Biochemist: The target is the UPF0235 protein DDZ68_16025 from Parvularcula sp., possibly just one domain of it: MSENVILHVRVSPRARGECVGGASTDANGQQRLTVRVSAPAQDGKANKALCSAVATALGLPKSAVAVTAGEKSRLKTLTIKTPDARGARARIEDLMKVTS

The starting design is an 87-residue minibinder: SRKGKYALLNDPEFAQEVLDYLNKNYGDDPNMKQVRKRFKEILAMAKKAKNLGRDIYRLARKNEDARESVEDAIEAVAEKRAKKAKR

Computed backbone of the complex, before any changes:
């Protein structure tokens, strides 16, 4: 059975290279996975690229990842549908530990 | 240059298009509050945008998320205008 995993991210649109990894803490103390996408913010392009990049990083189909909050912000919440929530959370923790 | 592209904001019509983009794509971003406020103040004063580029550049330097979002907006508006010129 699939389960929903919540992931808080900080998105950098128009980045020179795409990357999923690293963490930062926002002003409210929320830890966020850093995601860099080359697409601009407009017309949902960065959101589409974000979902694709996160899905690839977790080994999931693109349809498994959706933006569910923060549509008009760099600070977004993703909902991830997966049959292996423990594996996805462990992978996310590993991605957050990536350093530059 | 990064600073140089901010000079485009001294054109009030360009600056208004950038503000529209920021409201549409970053309207709920807490790191953009001061930048959007300054745009609104200057544009509301009707053509006293001579220094808007400098002012926004100075604000954007203080916050990397704000800088990246402003530059995304400037580039998007510049690209849109270049496409109109080409037809």
């Amino acid at each position: 059975m699939s389960e929903n995993v919540i992931l808080h991210v900080r998105v950098s649109p128009r980045a020179r290279g795409e990357c999923v990894g690293g963490a930062s803490t926002d002003a409210n103390g929320q830890q966020r996975l850093t995601v860099r996408v080359s697409a601009p913010a407009q017309d949902g392009k960065a959101n589409k690229a974000l979902c694709s990049a996160v899905a690839t990083a977790l080994g999931l189909p693109k349809s498994a990842v959706a933006v569910t909050a923060g549509e008009k912000s760099r600070l977004k919440t993703l909902t991830i549908k997966t049959p292996d929530a423990r594996g996805a959370r462990a992978r996310i923790e590993d991605l957050m530990k990536v350093t530059s | 240059s990064r600073k140089g592209k901010y000079a485009l904001l001294n054109d009030p019509e360009f600056a208004q298009e950038v503000l529209d983009y920021l409201n549409k794509n970053y309207g709920d971003d807490p790191n953009m509050k001061q930048v959007r406020k300054r745009f609104k103040e200057i544009l509301a004063m009707a053509k006293k945008a001579k220094n808007l580029g400098r002012d926004i550049y100075r604000l954007a330097r203080k916050n990397e998320d704000a800088r990246e979002s402003v530059e995304d907006a400037i580039e998007a508006v510049a690209e849109k205008r270049a496409k109109k010129a080409k037809r």

Where do they meet?

Structural biologist: The structures and binding changes here are all computed predictions, not observations. The binder's helix 2 lies against target Ala41, Gln42 and Asp43, and the following loop runs along target Lys72 to Leu75. Its helix 5 presents acidic side chains to target Arg10, Arg14 and Arg74.

Biochemist: What do the binder swaps Asn25→Phe and Glu68→Ile do?

Structural biologist: This variant is predicted to bind more weakly, so the starting design remains the current lead. Asn25 in helix 2 rests against target Ala41, while Glu68 in helix 5 hydrogen-bonds to target Ser12 and forms a salt bridge with target Arg74. The variant cannot be placed reliably. Isoleucine can make neither polar interaction, though the bulky phenylalanine may also contribute.

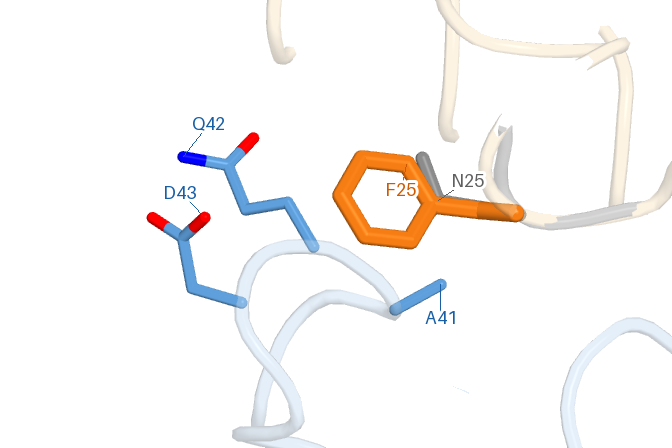
Asn25→Phe overlaid on the earlier design's pose, with the old side chain gray, the new one orange, and target Ala41, Gln42 and Asp43 blue. Here and below, any dashes link polar atoms that lie close in one sampled model; the discussion ignores those that don't recur across predictions.

Biochemist: How about Asp28→Glu with Met32→Asn?

Structural biologist: The pair is expected to enhance affinity, and this becomes the current lead. Both are loop positions. Either acid at 28 lies against target Lys72 and shares a backbone hydrogen bond with it, while neither residue at 32 steadily touches the target. Glutamate's longer reach might suit the lysine, but the unchanged contacts single out neither swap.

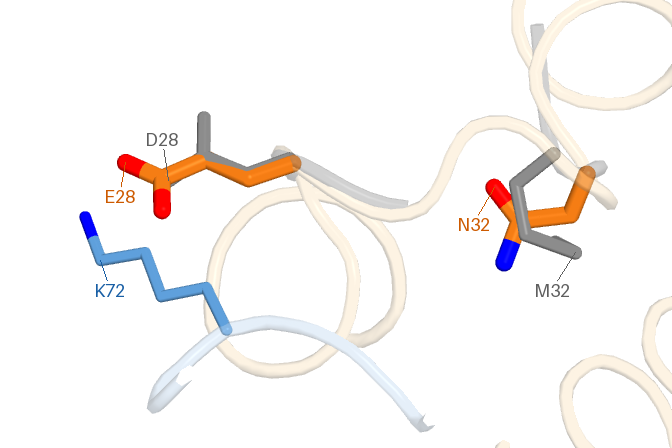
Asp28→Glu and Met32→Asn, with target Lys72.

Biochemist: And Asn25→Ser with Glu28→Leu?

Structural biologist: They are predicted to diminish binding sharply and are dropped. No dependable binding geometry emerges. Serine offers less surface to target Ala41, and leucine removes a negative charge beside target Lys72, so either could be responsible.

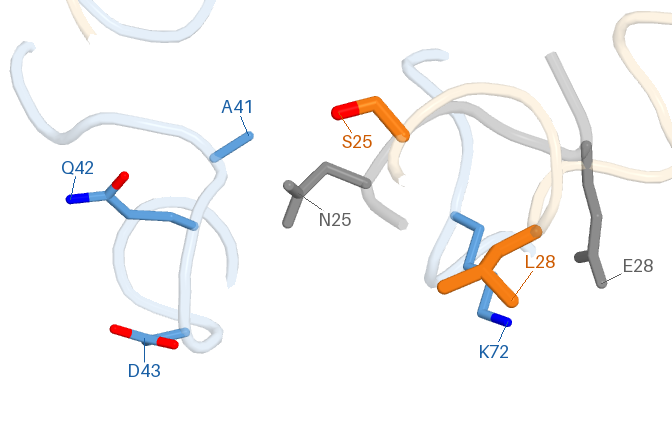
Asn25→Ser and Glu28→Leu overlaid on the earlier pose, with target Ala41, Gln42, Asp43 and Lys72.

Biochemist: What happens with Leu52→Ala?

Structural biologist: It is computed to be favorable and joins the current lead. Position 52 is in helix 4, where neither residue makes lasting contact with the target. A smaller side chain might let the binder's helices settle differently, but the interface offers no explanation.

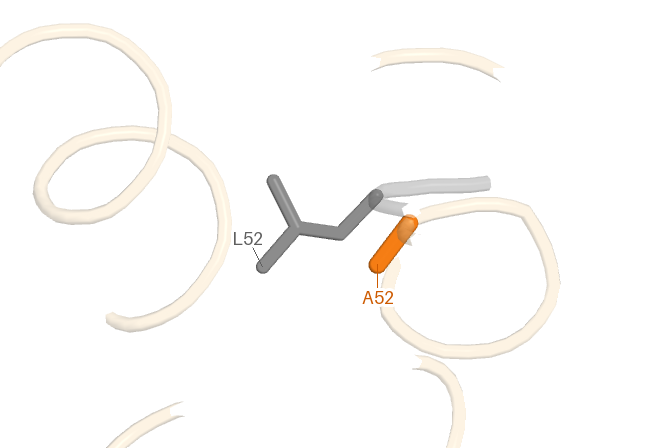
Leu52→Ala, with no target residue near enough to be drawn.

Biochemist: What about going back with Glu28→Asp alone?

Structural biologist: That is predicted to bind much more weakly, so glutamate stays. Aspartate keeps the same contacts with target Lys72, and binder Asp72 even gains packing and a hydrogen bond from its backbone to target Arg14. The longer acid is preferred in this background, for reasons the contacts don't reveal.

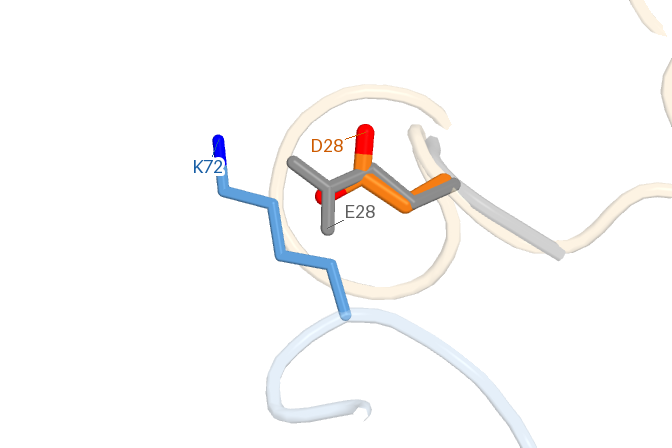
Glu28→Asp beside target Lys72.

Biochemist: How do Ala76→Pro and Glu79→Leu fare?

Structural biologist: They are expected to reduce affinity greatly, and neither is kept. In helix 5, Ala76 only grazes target Arg14 and Gln42, while Glu79 forms a salt bridge with that arginine. The variant's placement is uncertain. Proline may distort the helix because it lacks a backbone amide hydrogen, and leucine cannot pair with a charge.

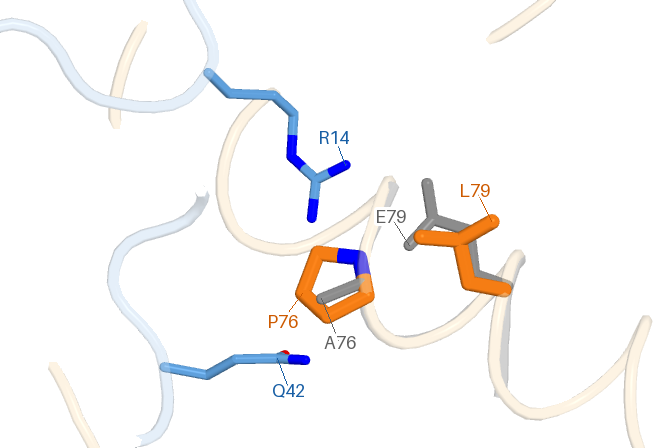
Ala76→Pro and Glu79→Leu overlaid on the earlier pose, with target Arg14 and Gln42.

Biochemist: And Lys50→Pro with Glu75→Leu?

Structural biologist: This variant is predicted to bind more tightly and becomes the current lead. Binder Glu75 in helix 5 has a salt bridge to target Arg14 in the starting design, but by this stage merely rests against it. Leucine preserves that contact, and binder Asp72 gains packing against the same arginine. Position 50 has no steady target contact, though proline might stiffen its loop. Either swap could account for the gain.

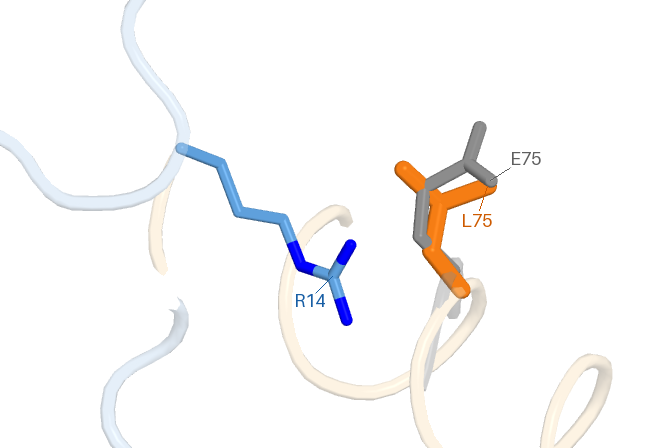
Glu75→Leu beside target Arg14.

Biochemist: What comes of Lys24→Asp and Asp65→Gln?

Structural biologist: The combination is computed to be strongly unfavorable and is discarded. Asp65 in helix 5 forms salt bridges with target Arg10 and Arg74, whereas neutral glutamine only lies against them, a plausible cost. In helix 2, Lys24 brushes target Asp43 and Lys72, and aspartate brushes just the lysine. The binder's loop contacts shift too: Asp29 loses its hydrogen bond to target Ser73 and leans on target Arg74, while Glu28 gains a hydrogen bond to the target's Lys72 backbone.

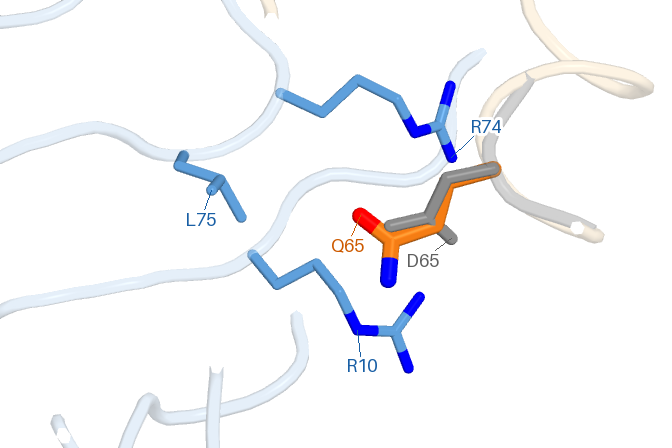
Asp65→Gln with target Arg10, Arg74 and Leu75.

Biochemist: What about Glu28→Tyr with Glu79→Trp?

Structural biologist: Binding is predicted to diminish greatly, so the current lead stands. Large aromatics replace the acids beside target Lys72 and Arg14, and no trustworthy arrangement results. Lost charge attraction and added bulk are both possible causes.

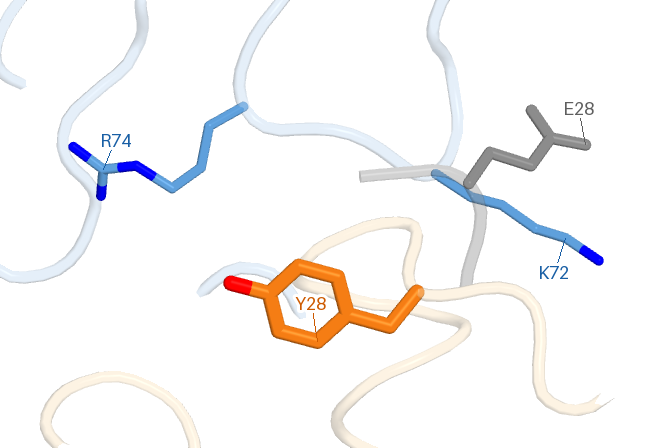
Glu28→Tyr overlaid on the earlier pose, with target Lys72 and Arg74.

Biochemist: And Asn51→Val with Ala76→Ser?

Structural biologist: These are expected to reduce affinity substantially and are left behind. Serine turns alanine's glancing contact with target Arg14 into a hydrogen bond, while loop position 51 has no persistent target contact either way. The contacts don't explain the loss. Valine might strain the loop, since it accepts fewer backbone shapes than asparagine.

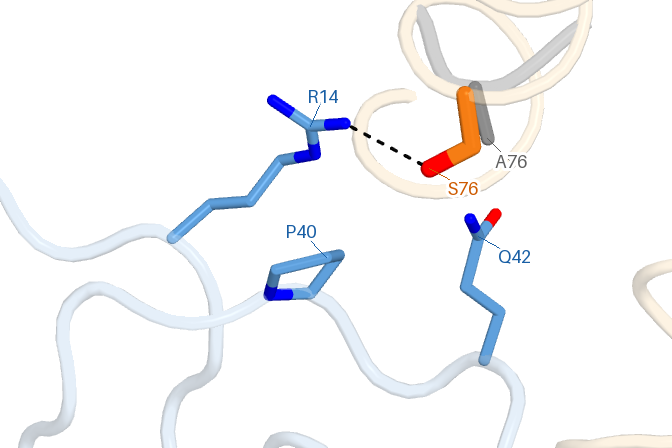
Ala76→Ser with target Arg14, Pro40 and Gln42.

Biochemist: How does the variant with Gly27→Tyr and Asp29→Leu do?

Structural biologist: It is predicted to bind far more weakly and is not kept. In the current lead, both loop residues share backbone hydrogen bonds with target Lys72. Asp29 also hydrogen-bonds to target Ser73 and the backbone of target Arg74. The variant has no clear docking position. Leucine's side chain cannot hydrogen-bond, and replacing glycine may disfavor the loop's shape.

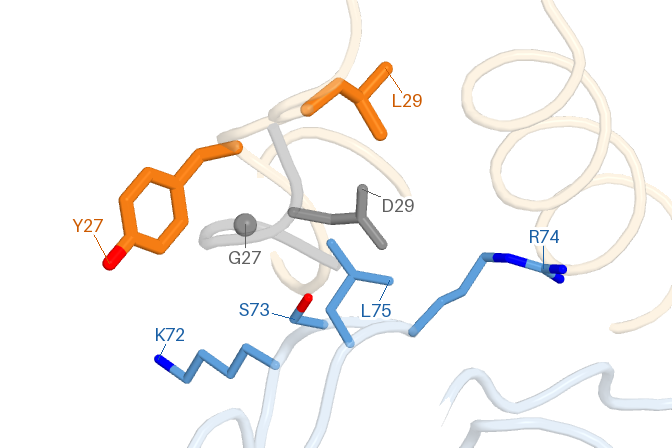
Gly27→Tyr and Asp29→Leu overlaid on the earlier pose, with target Lys72, Ser73, Arg74 and Leu75.

Biochemist: What if Glu28→Asp and Ala76→Ser come together?

Structural biologist: Predicted binding is about unchanged, and the current lead stays. Asp28 retains the contacts with target Lys72, and Ser76 again hydrogen-bonds to target Arg14. That bond might offset a cost of the shorter acid, or acid length may matter less in this background. Serine at 76 is evidently not always harmful.

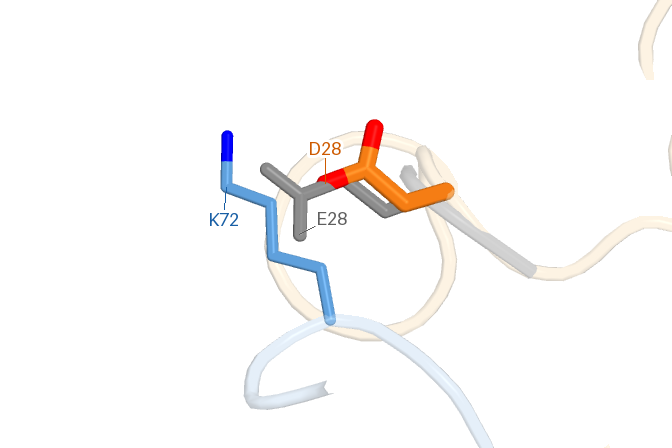
Glu28→Asp next to target Lys72.

Biochemist: What does the binder's Leu75→Ala do?

Structural biologist: It is computed to be roughly neutral, and leucine is retained. Alanine still touches target Arg14, although binder Asp72 loses its packing there. A large hydrophobic side chain therefore seems unnecessary, which cautions against crediting the earlier gain to leucine's bulk.

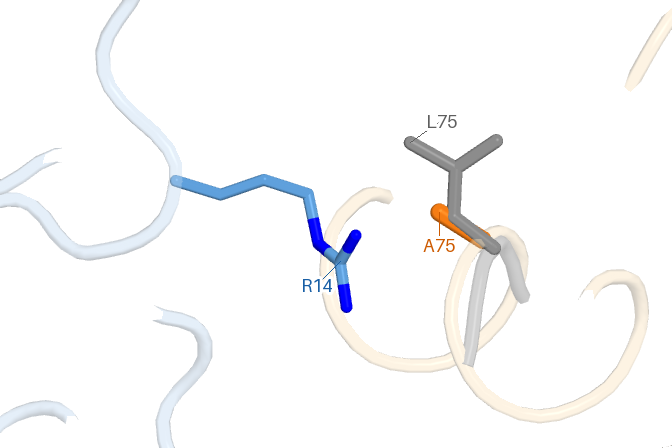
Binder Leu75→Ala beside target Arg14.

Biochemist: And Glu28→Leu by itself?

Structural biologist: That swap is predicted to diminish binding severely, so Glu28 remains. Glutamate lies along target Lys72, whereas the leucine variant cannot be positioned with confidence. Leucine could in principle make the same backbone hydrogen bond, so the side chain's charge or shape probably matters. It may also explain the earlier result with Asn25→Ser.

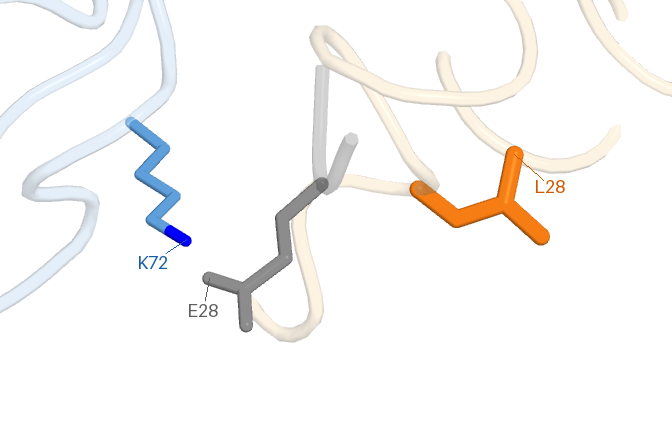
Glu28→Leu with target Lys72.

Biochemist: How about Asp65→Glu with Glu68→Lys?

Structural biologist: The pair is computed to be highly unfavorable and is dropped. Both original acids pair with target Arg74, and Asp65 also pairs with target Arg10. The new geometry is unresolved. Lysine would probably be repelled by the nearby arginine, though lengthening the acid at 65 could also upset the fit.

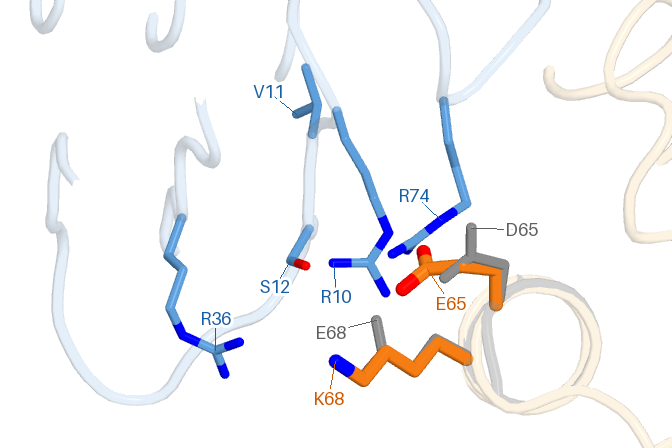
Asp65→Glu and Glu68→Lys overlaid on the earlier pose, with target Arg10, Val11, Ser12, Arg36 and Arg74.

Biochemist: What follows from Asp29→Leu and Pro30→Ile?

Structural biologist: Much weaker binding is predicted, and neither is carried forward. Asp29 normally hydrogen-bonds along target Lys72 to Arg74, and Pro30 nestles against the target's Leu75. With no reliable complex for the variant, I can only infer that losing aspartate's polar group, proline's rigidity or both unsettles the loop.

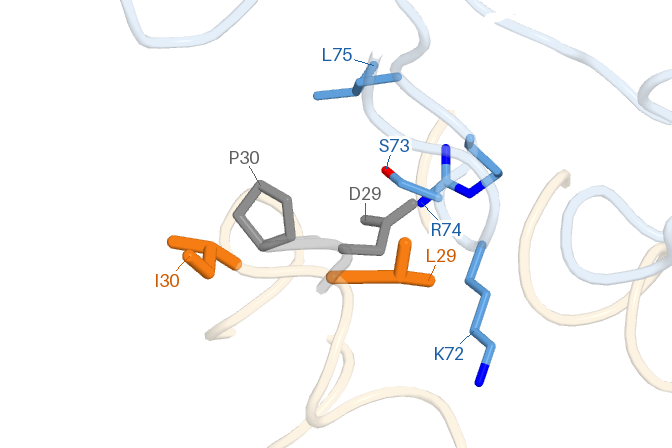
Asp29→Leu and Pro30→Ile with target Lys72, Ser73, Arg74 and Leu75.

Biochemist: And Lys24→Glu with Glu68→Asn?

Structural biologist: They are expected to reduce affinity markedly, leaving the current lead in place. How this variant sits is unclear. Asparagine is shorter and neutral, so it cannot keep the salt bridge to target Arg74 and may not reach target Ser12. Glutamate at 24 might also be repelled by target Asp43, which the lysine only skims.

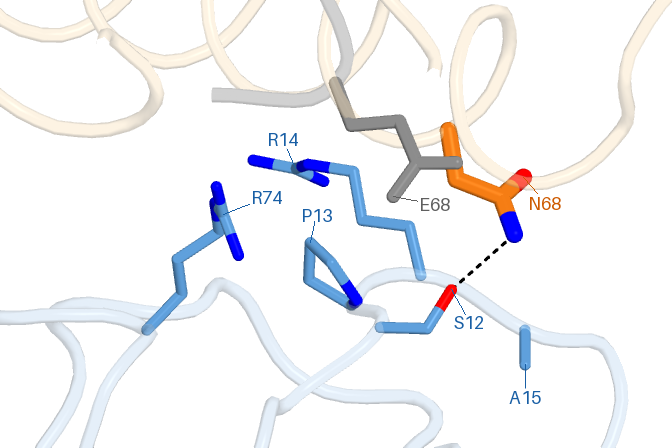
Glu68→Asn with target Ser12, Pro13, Arg14, Ala15 and Arg74.

Biochemist: What about Pro30→Ala with Asp72→Gln?

Structural biologist: This variant is predicted to bind much more weakly and is set aside. Binder Asp72 in helix 5 forms a salt bridge with target Arg14 and a hydrogen bond to the backbone of target Ala41. Glutamine removes the charge, while alanine at 30 may loosen the loop against target Leu75. No convincing placement emerges, and either swap could be the cause.

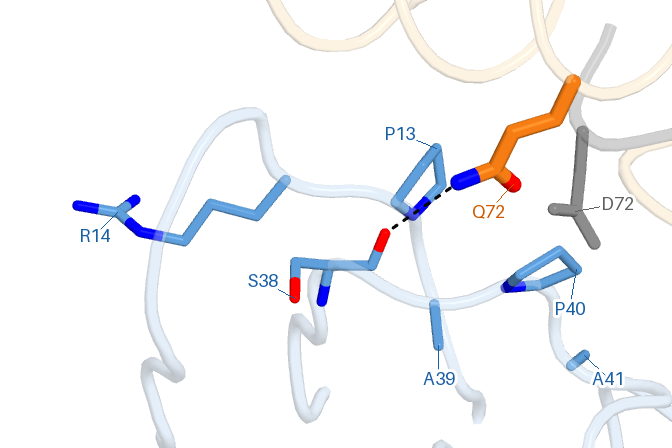
Asp72→Gln with target Pro13, Arg14, Ser38, Ala39, Pro40 and Ala41.

Biochemist: Which design is best overall?

Structural biologist: The one carrying Asp28→Glu, Met32→Asn, Lys50→Pro, Leu52→Ala and Glu75→Leu. It is predicted to bind far more tightly than the starting design, with a confidently modelled interface. Its sequence is: SRKGKYALLNDPEFAQEVLDYLNKNYGEDPNNKQVRKRFKEILAMAKKAPNAGRDIYRLARKNEDARESVEDAILAVAEKRAKKAKR

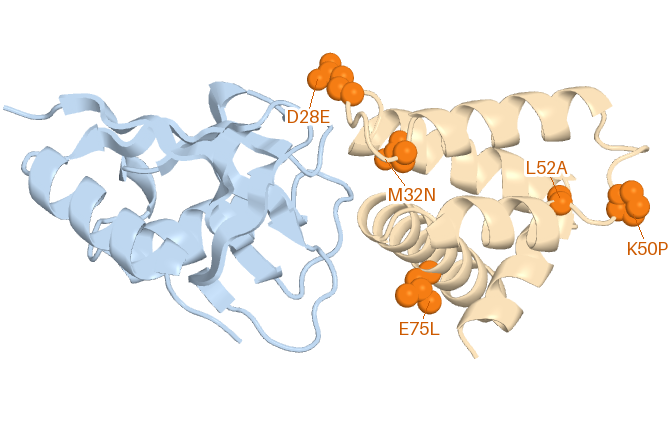
The whole final complex, with the target pale blue, the binder pale orange, and side chains that differ from the start as orange spheres.

Biochemist: So what does this target want from a binder?

Structural biologist: The predictions favor an acidic face on helix 5 that complements the target's arginines. Binder Asp65 meets target Arg10 and Arg74, binder Glu68 meets target Ser12 and Arg74, and binder Asp72 and Glu79 meet target Arg14. Binder position 75 accepts either leucine or alanine.

They also favor a loop of Gly27, Glu28, Asp29 and Pro30 following target Lys72 to Leu75, with glutamate the safer acid at 28. The binder's Tyr21, Asn25 and Tyr26 add aromatic and polar contacts around target Ala41, although the tyrosines are untested. Away from the interface, alanine is preferred to leucine at 52.

The predictions argue against neutralizing or reversing the salt-bridging acids, putting bulky hydrophobic residues in the contact loop, or placing proline in helix 5. Most of that evidence comes from paired swaps, so it supports the overall pattern more firmly than any single residue's role.